Mutating an antibody Fv against Glutaredoxin-C1

The target was Glutaredoxin-C1 from Arabidopsis thaliana: MGSMFSGNRMSKEEMEVVVNKAKEIVSAYPVVVFSKTYCGYCQRVKQLLTQLGATFKVLELDEMSDGGEIQSALSEWTGQTTVPNVFIKGNHIGGCDRVMETNKQGKLVPLLTEAGAIADNSSQL

The starting Fv, numbered sequentially along each chain, was: VH: EVQLVESGGGLVKPGGSLKLSCAASGFTFDFGYMSWVRQTPEKRLEWVAMIIWVDDKKYYPDSVKGRFTISRDNAKNTLYLQMSSLRSEDTAMYYCARLDGKDNFEYWGQGTLVTVSS VL: DIQMTQSPASQSASLGESVTITCLASQTILGELAWYQQKPGKSPQLLIYAADNLEDGVPSRFSGSGSGTKFSFKISSLQAEDFVSYYCQQTHKLPFTFGGGTKLEIK

Here is the predicted structure of the unmutated complex.
């Protein structure tokens, strides 16, 4: 079955349903990346997370029948319309430049570790 | 100033091959998105290929997938479109285009004409 | 694929008038829509991105609006150079697709 919405603007009730779906998705995984397959900034974020050894869930919105509705819900919920749209432990981090800046500040690995997305580095001997 | 100059268009028979070039200047060529867009005789605009800077990943619509190959040579600041198994519906003006950071075709070349006819 | 339906295909108007061109997307594209101007014998030129943002150097008589599936492009106080062709394009999803175009002719 295709999208439950016709592609016109969602009603308030329809938007609430999709916002709740987006919240459930980000709660179900330590890291969620909302993405599009052809997006270079999305690929750059995924490459960084892979290099850091993180476990992360990717939703490729351009391949999903309700991807447009989910992207609208993310915009309503977080104020960010763009991809990549990154969440760690259910908390909105932002797009590519916010993730890269968080990493440059040395804060990304601790966030990923706290979320359970990577092994605790203090156990390396 | 950004400049994009296409070349290599011409007349070719169905089933033939042709390689288009786009000489680029005025920006960092090995970063960002480059694309080919064509305009048919009926004035319809059609996107036909894109290459991105991350691992030179390449994207095509189904209408040309398997027949067209986009590529680039960063040492020469040149984008290419290798076309094979050409069909009459491939007749068009082919534009080289660059997408800005907002995912829009901000810069376009002048175009090069490809005519596929018996 | 996302089909973009642009109307009208042609429009006559006089200098100083206003015109509105519309694009309908077959599914939501949020606000990820661009408008292009194409002068005869030239390549397209970006006027508006993300539905309602003017590209640098574009006169304020041009404007765009809409979100979801319905989009409008307006030219206020038409100038002689505005009687050319216009295209919308969605950037939401590959393949990128364009409207069929609108040719604006002086009355």
């Amino acid at each position: 079955m295709g999208s439950m919405f016709s592609g016109n603007r969602m009603s308030k009730e329809e938007m609430e349903v999709v916002v709740n779906k987006a919240k459930e998705i980000v709660s179900a995984y330590p890291v969620v990346v909302f993405s599009k397959t052809y997006c270079g900034y999305c690929q750059r974020v995924k490459q960084l997370l892979t290099q850091l050894g993180a476990t992360f869930k990717v939703l490729e919105l351009d391949e999903m029948s309700d991807g447009g509705e989910i992207q609208s819900a993310l915009s309503e919920w977080t104020g960010q319309t763009t991809v990549p749209n990154v969440f760690i432990k259910g908390n909105h981090i932002g797009g590519c430049d916010r993730v890269m800046e968080t990493n440059k500040q040395g804060k990304l690995v601790p966030l990923l570790t706290e979320a359970g997305a990577i092994a605790d580095n203090s156990s390396q001997l | 100033e950004v400049q994009l100059v296409e070349s290599g268009g011409g007349l070719v028979k169905p089933g033939g091959s042709l390689k288009l070039s786009c000489a680029a200047s005025g920006f960092t060529f090995d970063f960002g998105y480059m694309s080919w867009v064509r305009q048919t005789p009926e004035k319809r605009l059609e996107w036909v290929a894109m290459i991105i800077w991350v691992d030179d990943k390449k994207y095509y619509p189904d209408s040309v997938k398997g027949r067209f190959t986009i590529s680039r040579d960063n040492a020469k600041n040149t984008l290419y479109l290798q076309m094979s198994s050409l069909r009459s519906e491939d007749t068009a003006m082919y534009y080289c285009a660059r997408l800005d950071g907002k995912d829009n075709f901000e810069y376009w070349g002048q175009g090069t004409l490809v005519t596929v006819s018996s | 694929d996302i089909q973009m339906t642009q109307s009208p295909a042609s429009q006559s108007a006089s200098l100083g008038e206003s015109v509105t061109i519309t694009c309908l997307a077959s599914q939501t594209i949020l606000g990820e829509l661009a408008w292009y101007q194409q002068k005869p014998g030239k390549s397209p030129q970006l006027l508006i991105y993300a539905a309602d943002n003017l590209e640098d150097g574009v006169p304020s008589r041009f404007s765009g609006s809409g979100s979801g599936t319905k989009f409008s492009f307006k030219i206020s106080s038409l100038q002689a150079e505005d009687f050319v062709s216009y295209y919308c394009q969605q950037t939401h999803k590959l393949p990128f697709t364009f409207g069929g175009g609108t040719k604006l002719e002086i009355k």

All structures and changes in binding were predicted computationally, and none was confirmed by measurement.

The first variant combined heavy I52→L, heavy D55→G and light F96→P. I52 had grazed target Y38, G40 and Q43, D55 had hydrogen-bonded to target Q47, and F96 had rested against target Y38. The combination was predicted to be unfavorable for binding. No reliable pose emerged, so the cause was unclear, although glycine cannot replace the aspartate's hydrogen bond and proline lacks an aromatic face.

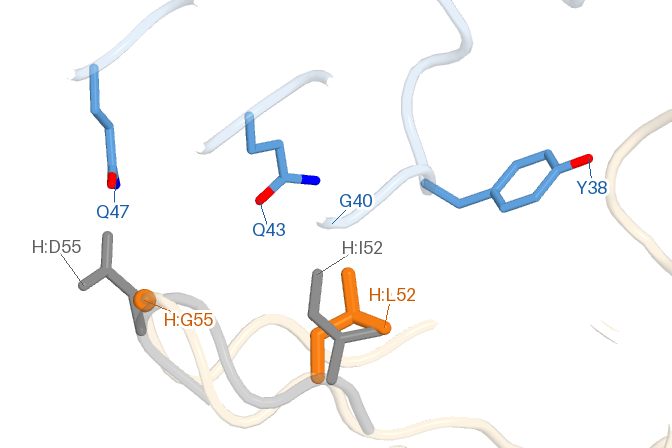
Heavy I52→L and D55→G overlaid on the earlier pose near target Y38, G40, Q43 and Q47, with old side chains gray, new ones orange and target residues blue. Only one of the repeated predictions is pictured each time, with dashes for its possible hydrogen bonds; some don't hold up in repeat predictions, and the text doesn't count them.

Heavy I52→T was then tried alone, at the same lightly touching position in CDR-H2. This binder was predicted to underperform the running best, still the starting design. It could not be placed with confidence, which isoleucine's faint contacts did little to explain.

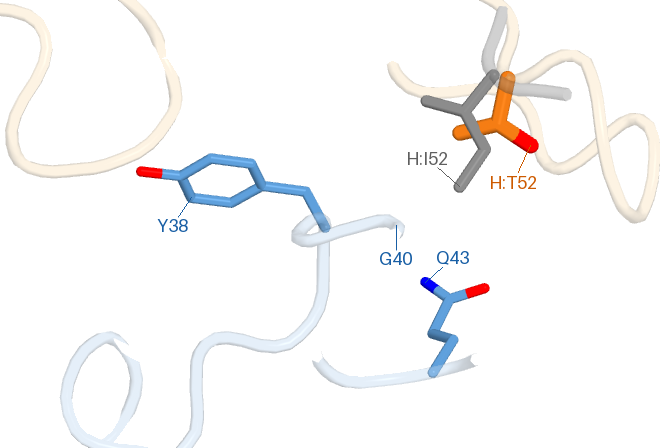
Heavy I52→T overlaid on the earlier pose near target Y38, G40 and Q43.

Next came heavy Y33→N, heavy W53→Y and light G31→K. Y33 had hydrogen-bonded to the target G40 backbone, W53 had lain against target G40 and Y41, and G31 had made no lasting contact. Predicted affinity improved, and this became the running best. N33 bonded to the target Y38 backbone, Y53 only brushed target Q43, and K31 stayed free. Heavy I52 now packed against target Y38 and Q43, and heavy D103 against Y38. Smaller side chains at heavy 33 and 53 may have let the loops settle closer, though no mutation could be credited individually.

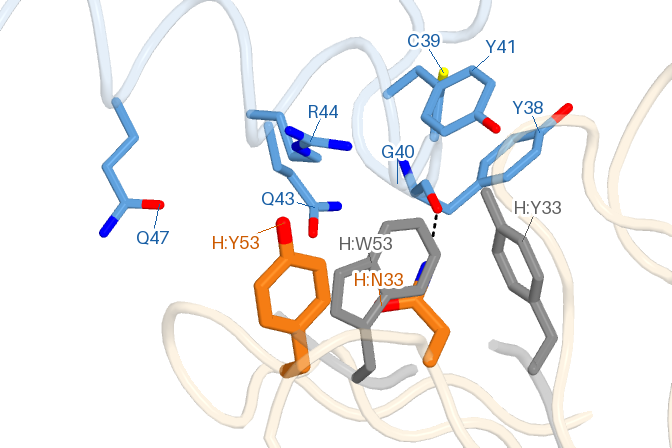
Heavy Y33→N and W53→Y with target Y38, C39, G40, Y41, Q43, R44 and Q47.

Heavy I52→V shortened the side chain now lying against target Y38 and Q43. The change seemed to hurt predicted binding badly. No dependable pose remained, suggesting that this arrangement was sensitive to small changes in fit at position 52.

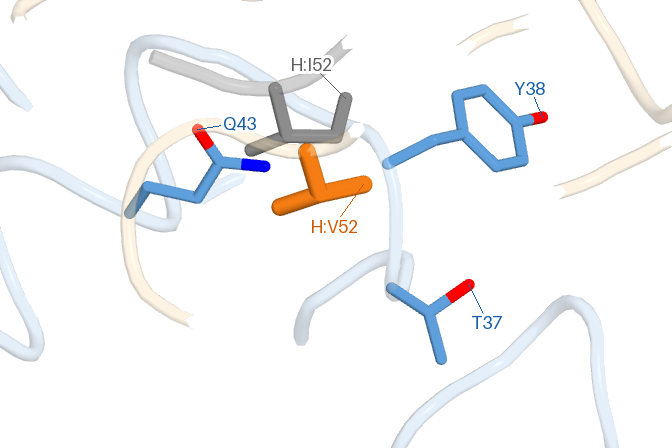
Heavy I52→V with target T37, Y38 and Q43.

Heavy D30→T, G32→A and K57→R changed residues that had no steady hold on the target. Together they were predicted to favor binding, and all were carried forward. R57 formed a salt bridge with target E63, while T30 and A32 stayed out of contact. Heavy N33 gained a hydrogen bond to target Q43, and heavy Y53 now packed against and hydrogen-bonded to target Q47. Arginine suits a carboxylate partner, but the CDR-H1 mutations might equally have helped by adjusting the loops.

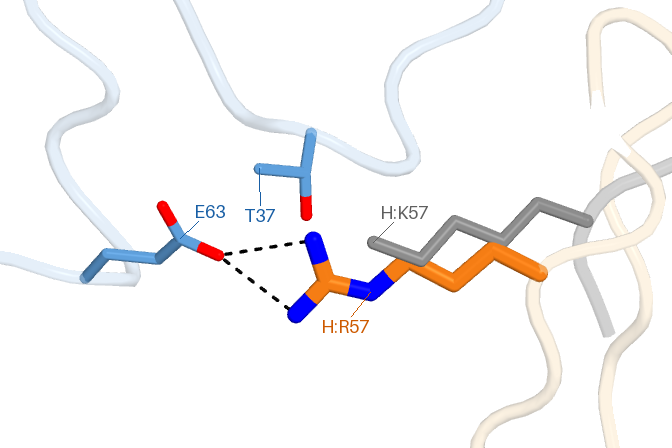
Heavy K57→R with target T37 and E63.

Heavy M50→N replaced a methionine that leaned on target Y38. The binder was predicted to fall short of the running best. N50 made no persistent contact, probably because a short polar amide covers an aromatic ring less well than a long, flexible, nonpolar side chain.

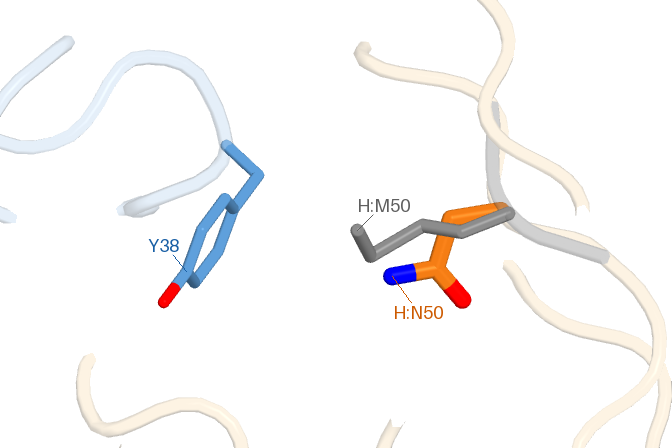
Heavy M50→N with target Y38.

Another variant joined heavy I52→T, R57→K and K102→S, whose original residues had met target Y38, E63 and Y41, respectively. Predicted affinity was essentially unaltered, and the running best stood. T52 still packed against Y38, K57 kept the salt bridge, and S102 only skimmed Y41. Threonine's earlier poor showing thus seemed to depend on its surroundings, although gains and losses could have cancelled here.

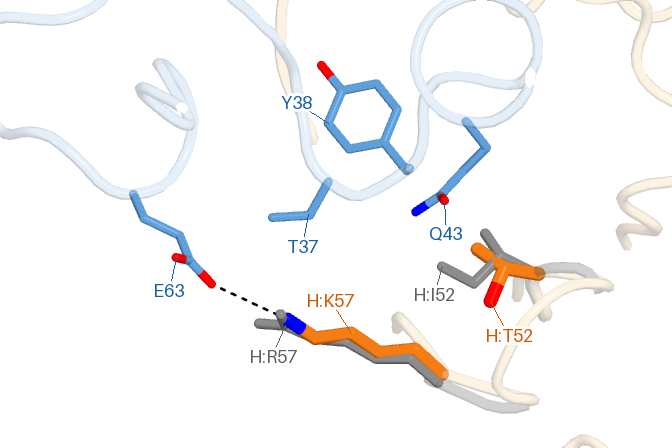
Heavy I52→T and R57→K with target T37, Y38, Q43 and E63.

Heavy F29→D, heavy V54→G and light L30→G followed. F29 had made no stable target contact, V54 had packed against target Q43, and L30 against target Q71 and S72. In the prediction, these changes did considerable harm. None of the new residues engaged the target, the pose shifted, and heavy R57 traded its salt bridge with target E63 for a hydrogen bond to the target T37 backbone. The glycines probably removed useful packing, and D29 may have unsettled CDR-H1, where phenylalanine is usually buried.

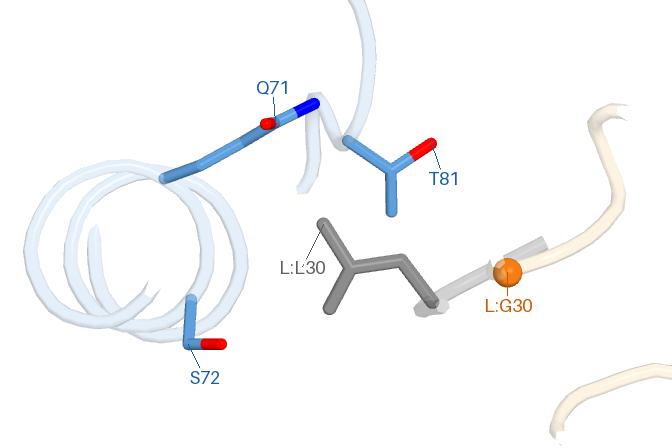
Light L30→G with target Q71, S72 and T81.

Heavy Y53→Q came with light Q27→K and F96→Y. Y53 had packed against and hydrogen-bonded to target Q47, Q27 had grazed target G7, and F96 had contacted target Y38. The set was predicted to be strongly unfavorable. K27 and Y96 kept their predecessors' contacts, but Q53 merely brushed target Q43, and heavy N33 lost its bond to that residue. Losing the tyrosine's ring and hydroxyl was a plausible cause, though the added hydroxyl at light 96 could not be ruled out.

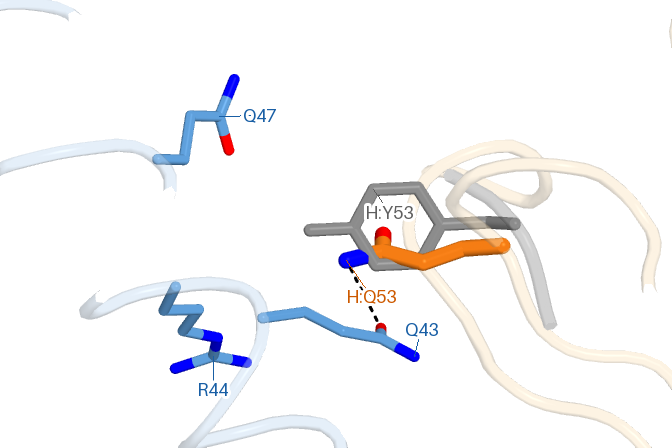
Heavy Y53→Q with target Q43, R44 and Q47.

Light L30→G was next combined with light T91→G and L94→F. L30 had lain against target Q71 and S72, while T91 had touched target Y38 faintly and L94 more fully. This binder was predicted to trail the running best by a wide margin. With no trustworthy pose, lost packing at 30, a looser CDR-L3 and crowding by F94 all remained possible explanations.

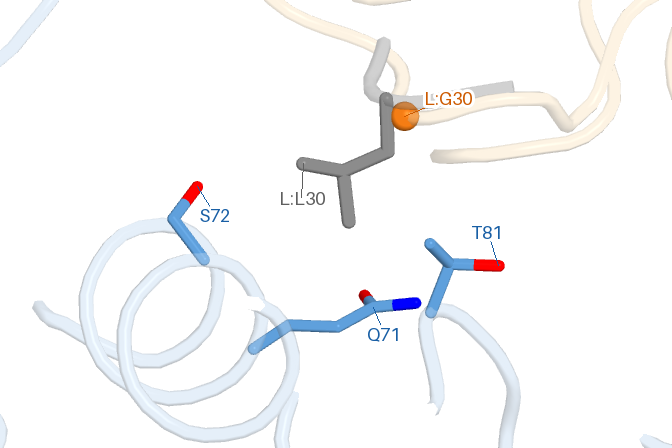
Light L30→G overlaid on the earlier pose near target Q71, S72 and T81.

Heavy Y59→L, heavy D103→E and light F96→I each altered a residue packed against target Y38, and Y59 had also hydrogen-bonded to target T37. Predicted affinity was severely compromised. The complex could not be modelled confidently. Removing aromatic rings while lengthening an acidic side chain may have spoiled the fit around Y38.

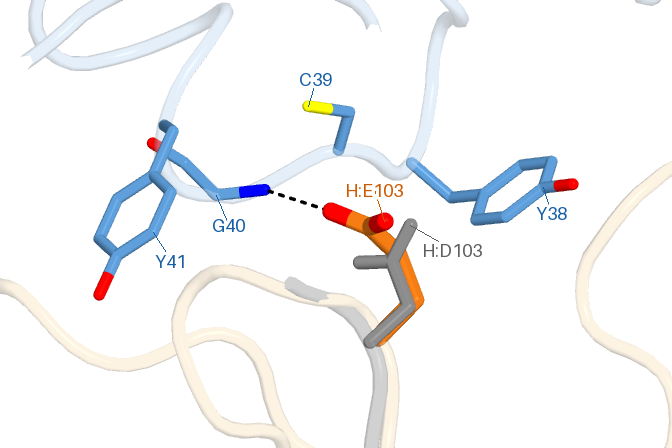
Heavy D103→E with target Y38, C39, G40 and Y41.

Then came heavy G101→N with light E32→R and L94→P. G101 had bonded backbone to backbone with target Y41, E32 had made a salt bridge with target K36 and a hydrogen bond to target Q71, and L94 had packed against target Y38. The changes seemed to weaken predicted binding greatly, leaving no reliable pose. Arginine would bring a positive charge toward K36, asparagine might obstruct the close backbone approach, and proline could distort CDR-L3, but their effects were inseparable.

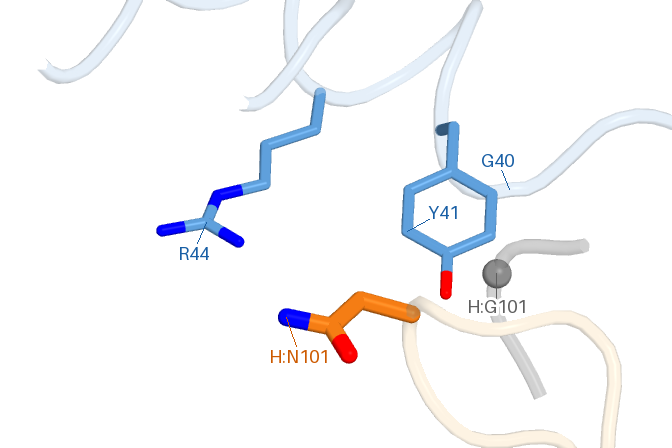
Heavy G101→N with target G40, Y41 and R44.

Heavy I52→M and Y59→G were combined with light H92→T. I52 and Y59 had flanked target Y38, Y59 also bonding to target T37, and the H92 backbone had hydrogen-bonded to target K36 and Y38. The combination was computed to be highly unfavorable. Again the pose was uncertain. Deleting the whole Y59 side chain was an obvious suspect, but it was not tested alone.

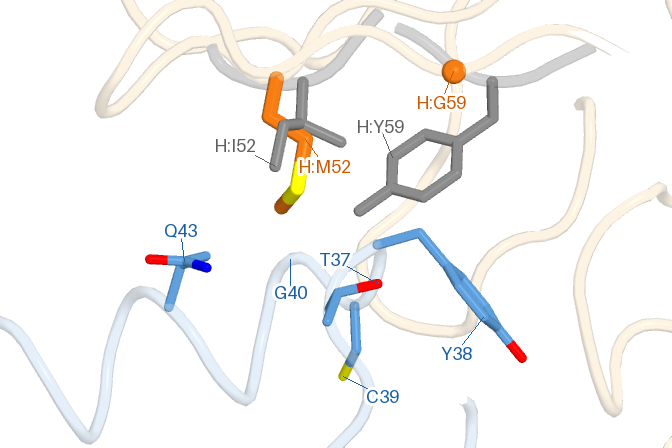
Heavy I52→M and Y59→G with target T37, Y38, C39, G40 and Q43.

Heavy K102→W changed the CDR-H3 lysine lying against target Y41. The binder was predicted to roughly match the running best, and the mutation was not kept. W102 packed against Y41 and also reached target T82, so more contact here apparently brought no net benefit.

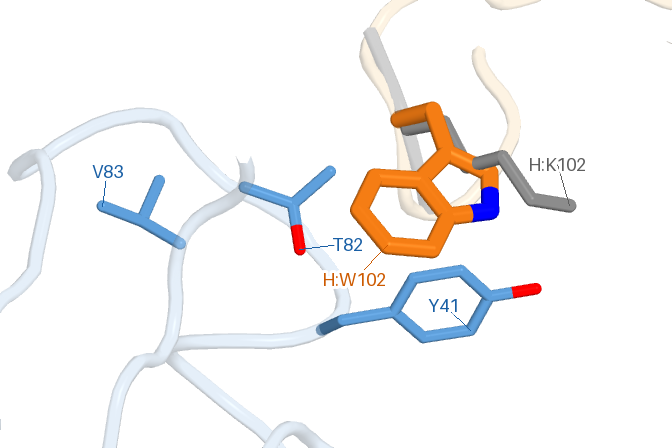
Heavy K102→W with target Y41, T82 and V83.

Heavy Y53→L, R57→K and D103→T altered residues that had engaged target Q47, E63 and Y38, respectively. Predicted affinity declined. K57 retained the salt bridge and T103 the packing, whereas L53 only grazed target Q43 and Q47. As with glutamine at 53, the missing tyrosine contacts offered a likely but unisolated explanation.

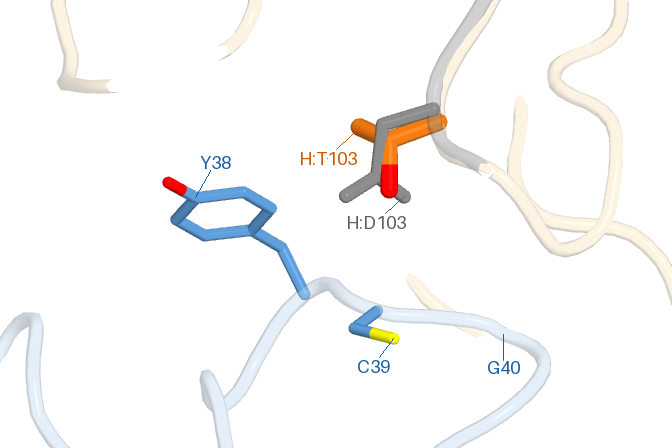
Heavy D103→T with target Y38, C39 and G40.

Heavy K102→S was tried by itself, shortening the side chain that rested on target Y41. It seemed to help predicted binding, and became the running best. S102 hardly touched Y41, and the light H92 backbone lost its bond to target Y38, so the contacts did not explain the gain. Together with the tryptophan result, this suggested that packing at 102 mattered little. It also implied that I52→T, R57→K or both had offset the serine's benefit earlier.

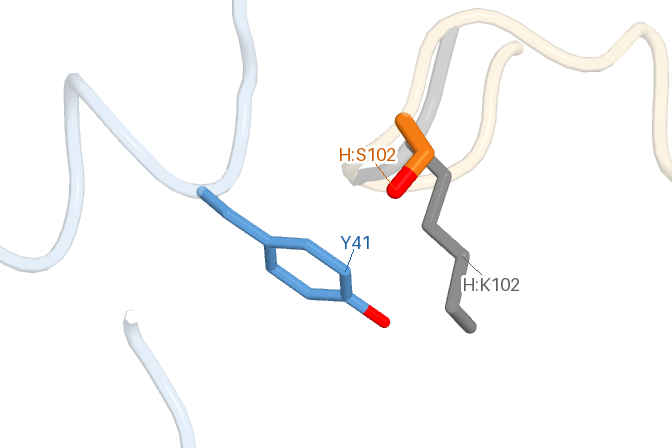
Heavy K102→S with target Y41.

The best design overall carried heavy D30→T, G32→A, Y33→N, W53→Y, K57→R and K102→S, with light G31→K. It had a confidently modelled interface and was predicted to bind far better than the start.

Its sequence was: VH: EVQLVESGGGLVKPGGSLKLSCAASGFTFTFANMSWVRQTPEKRLEWVAMIIYVDDRKYYPDSVKGRFTISRDNAKNTLYLQMSSLRSEDTAMYYCARLDGSDNFEYWGQGTLVTVSS VL: DIQMTQSPASQSASLGESVTITCLASQTILKELAWYQQKPGKSPQLLIYAADNLEDGVPSRFSGSGSGTKFSFKISSLQAEDFVSYYCQQTHKLPFTFGGGTKLEIK

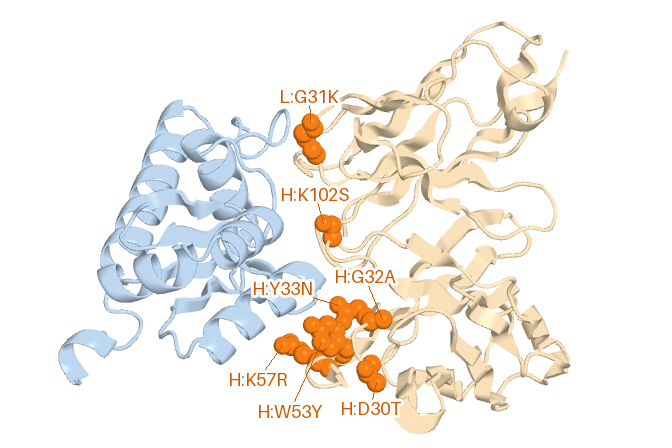
The final complex, with the target pale blue, the binder pale orange and side chains that differ from the start as orange spheres.

Overall, the predictions favored a binder that surrounded target Y38 with nonpolar and aromatic side chains: heavy M50, I52 and Y59, and light L94 and F96, with heavy D103 alongside. Heavy N33 and G101 suited the target backbone from Y38 to Y41, and Y59 supplied a hydrogen bond to target T37. Along the neighboring helix, the favored designs placed heavy N33 and V54 at target Q43 and a tyrosine at heavy 53 against target Q47. They paired target E63 with a positive residue at heavy 57, paired target K36 with acidic light E32, and laid light L30 against target Q71, S72 and T81. At heavy 102, small serine was preferred to bulk.

The predictions argued most directly against asparagine at heavy 50 and valine at heavy 52, with threonine at 52 depending on context. Less certainly, because the mutations came in groups, they disfavored stripping packing residues to glycine, losing the aromatic rings at heavy 53, heavy 59 or light 96, putting proline at light 94 or 96, enlarging heavy G101, and reversing the charge at light 32.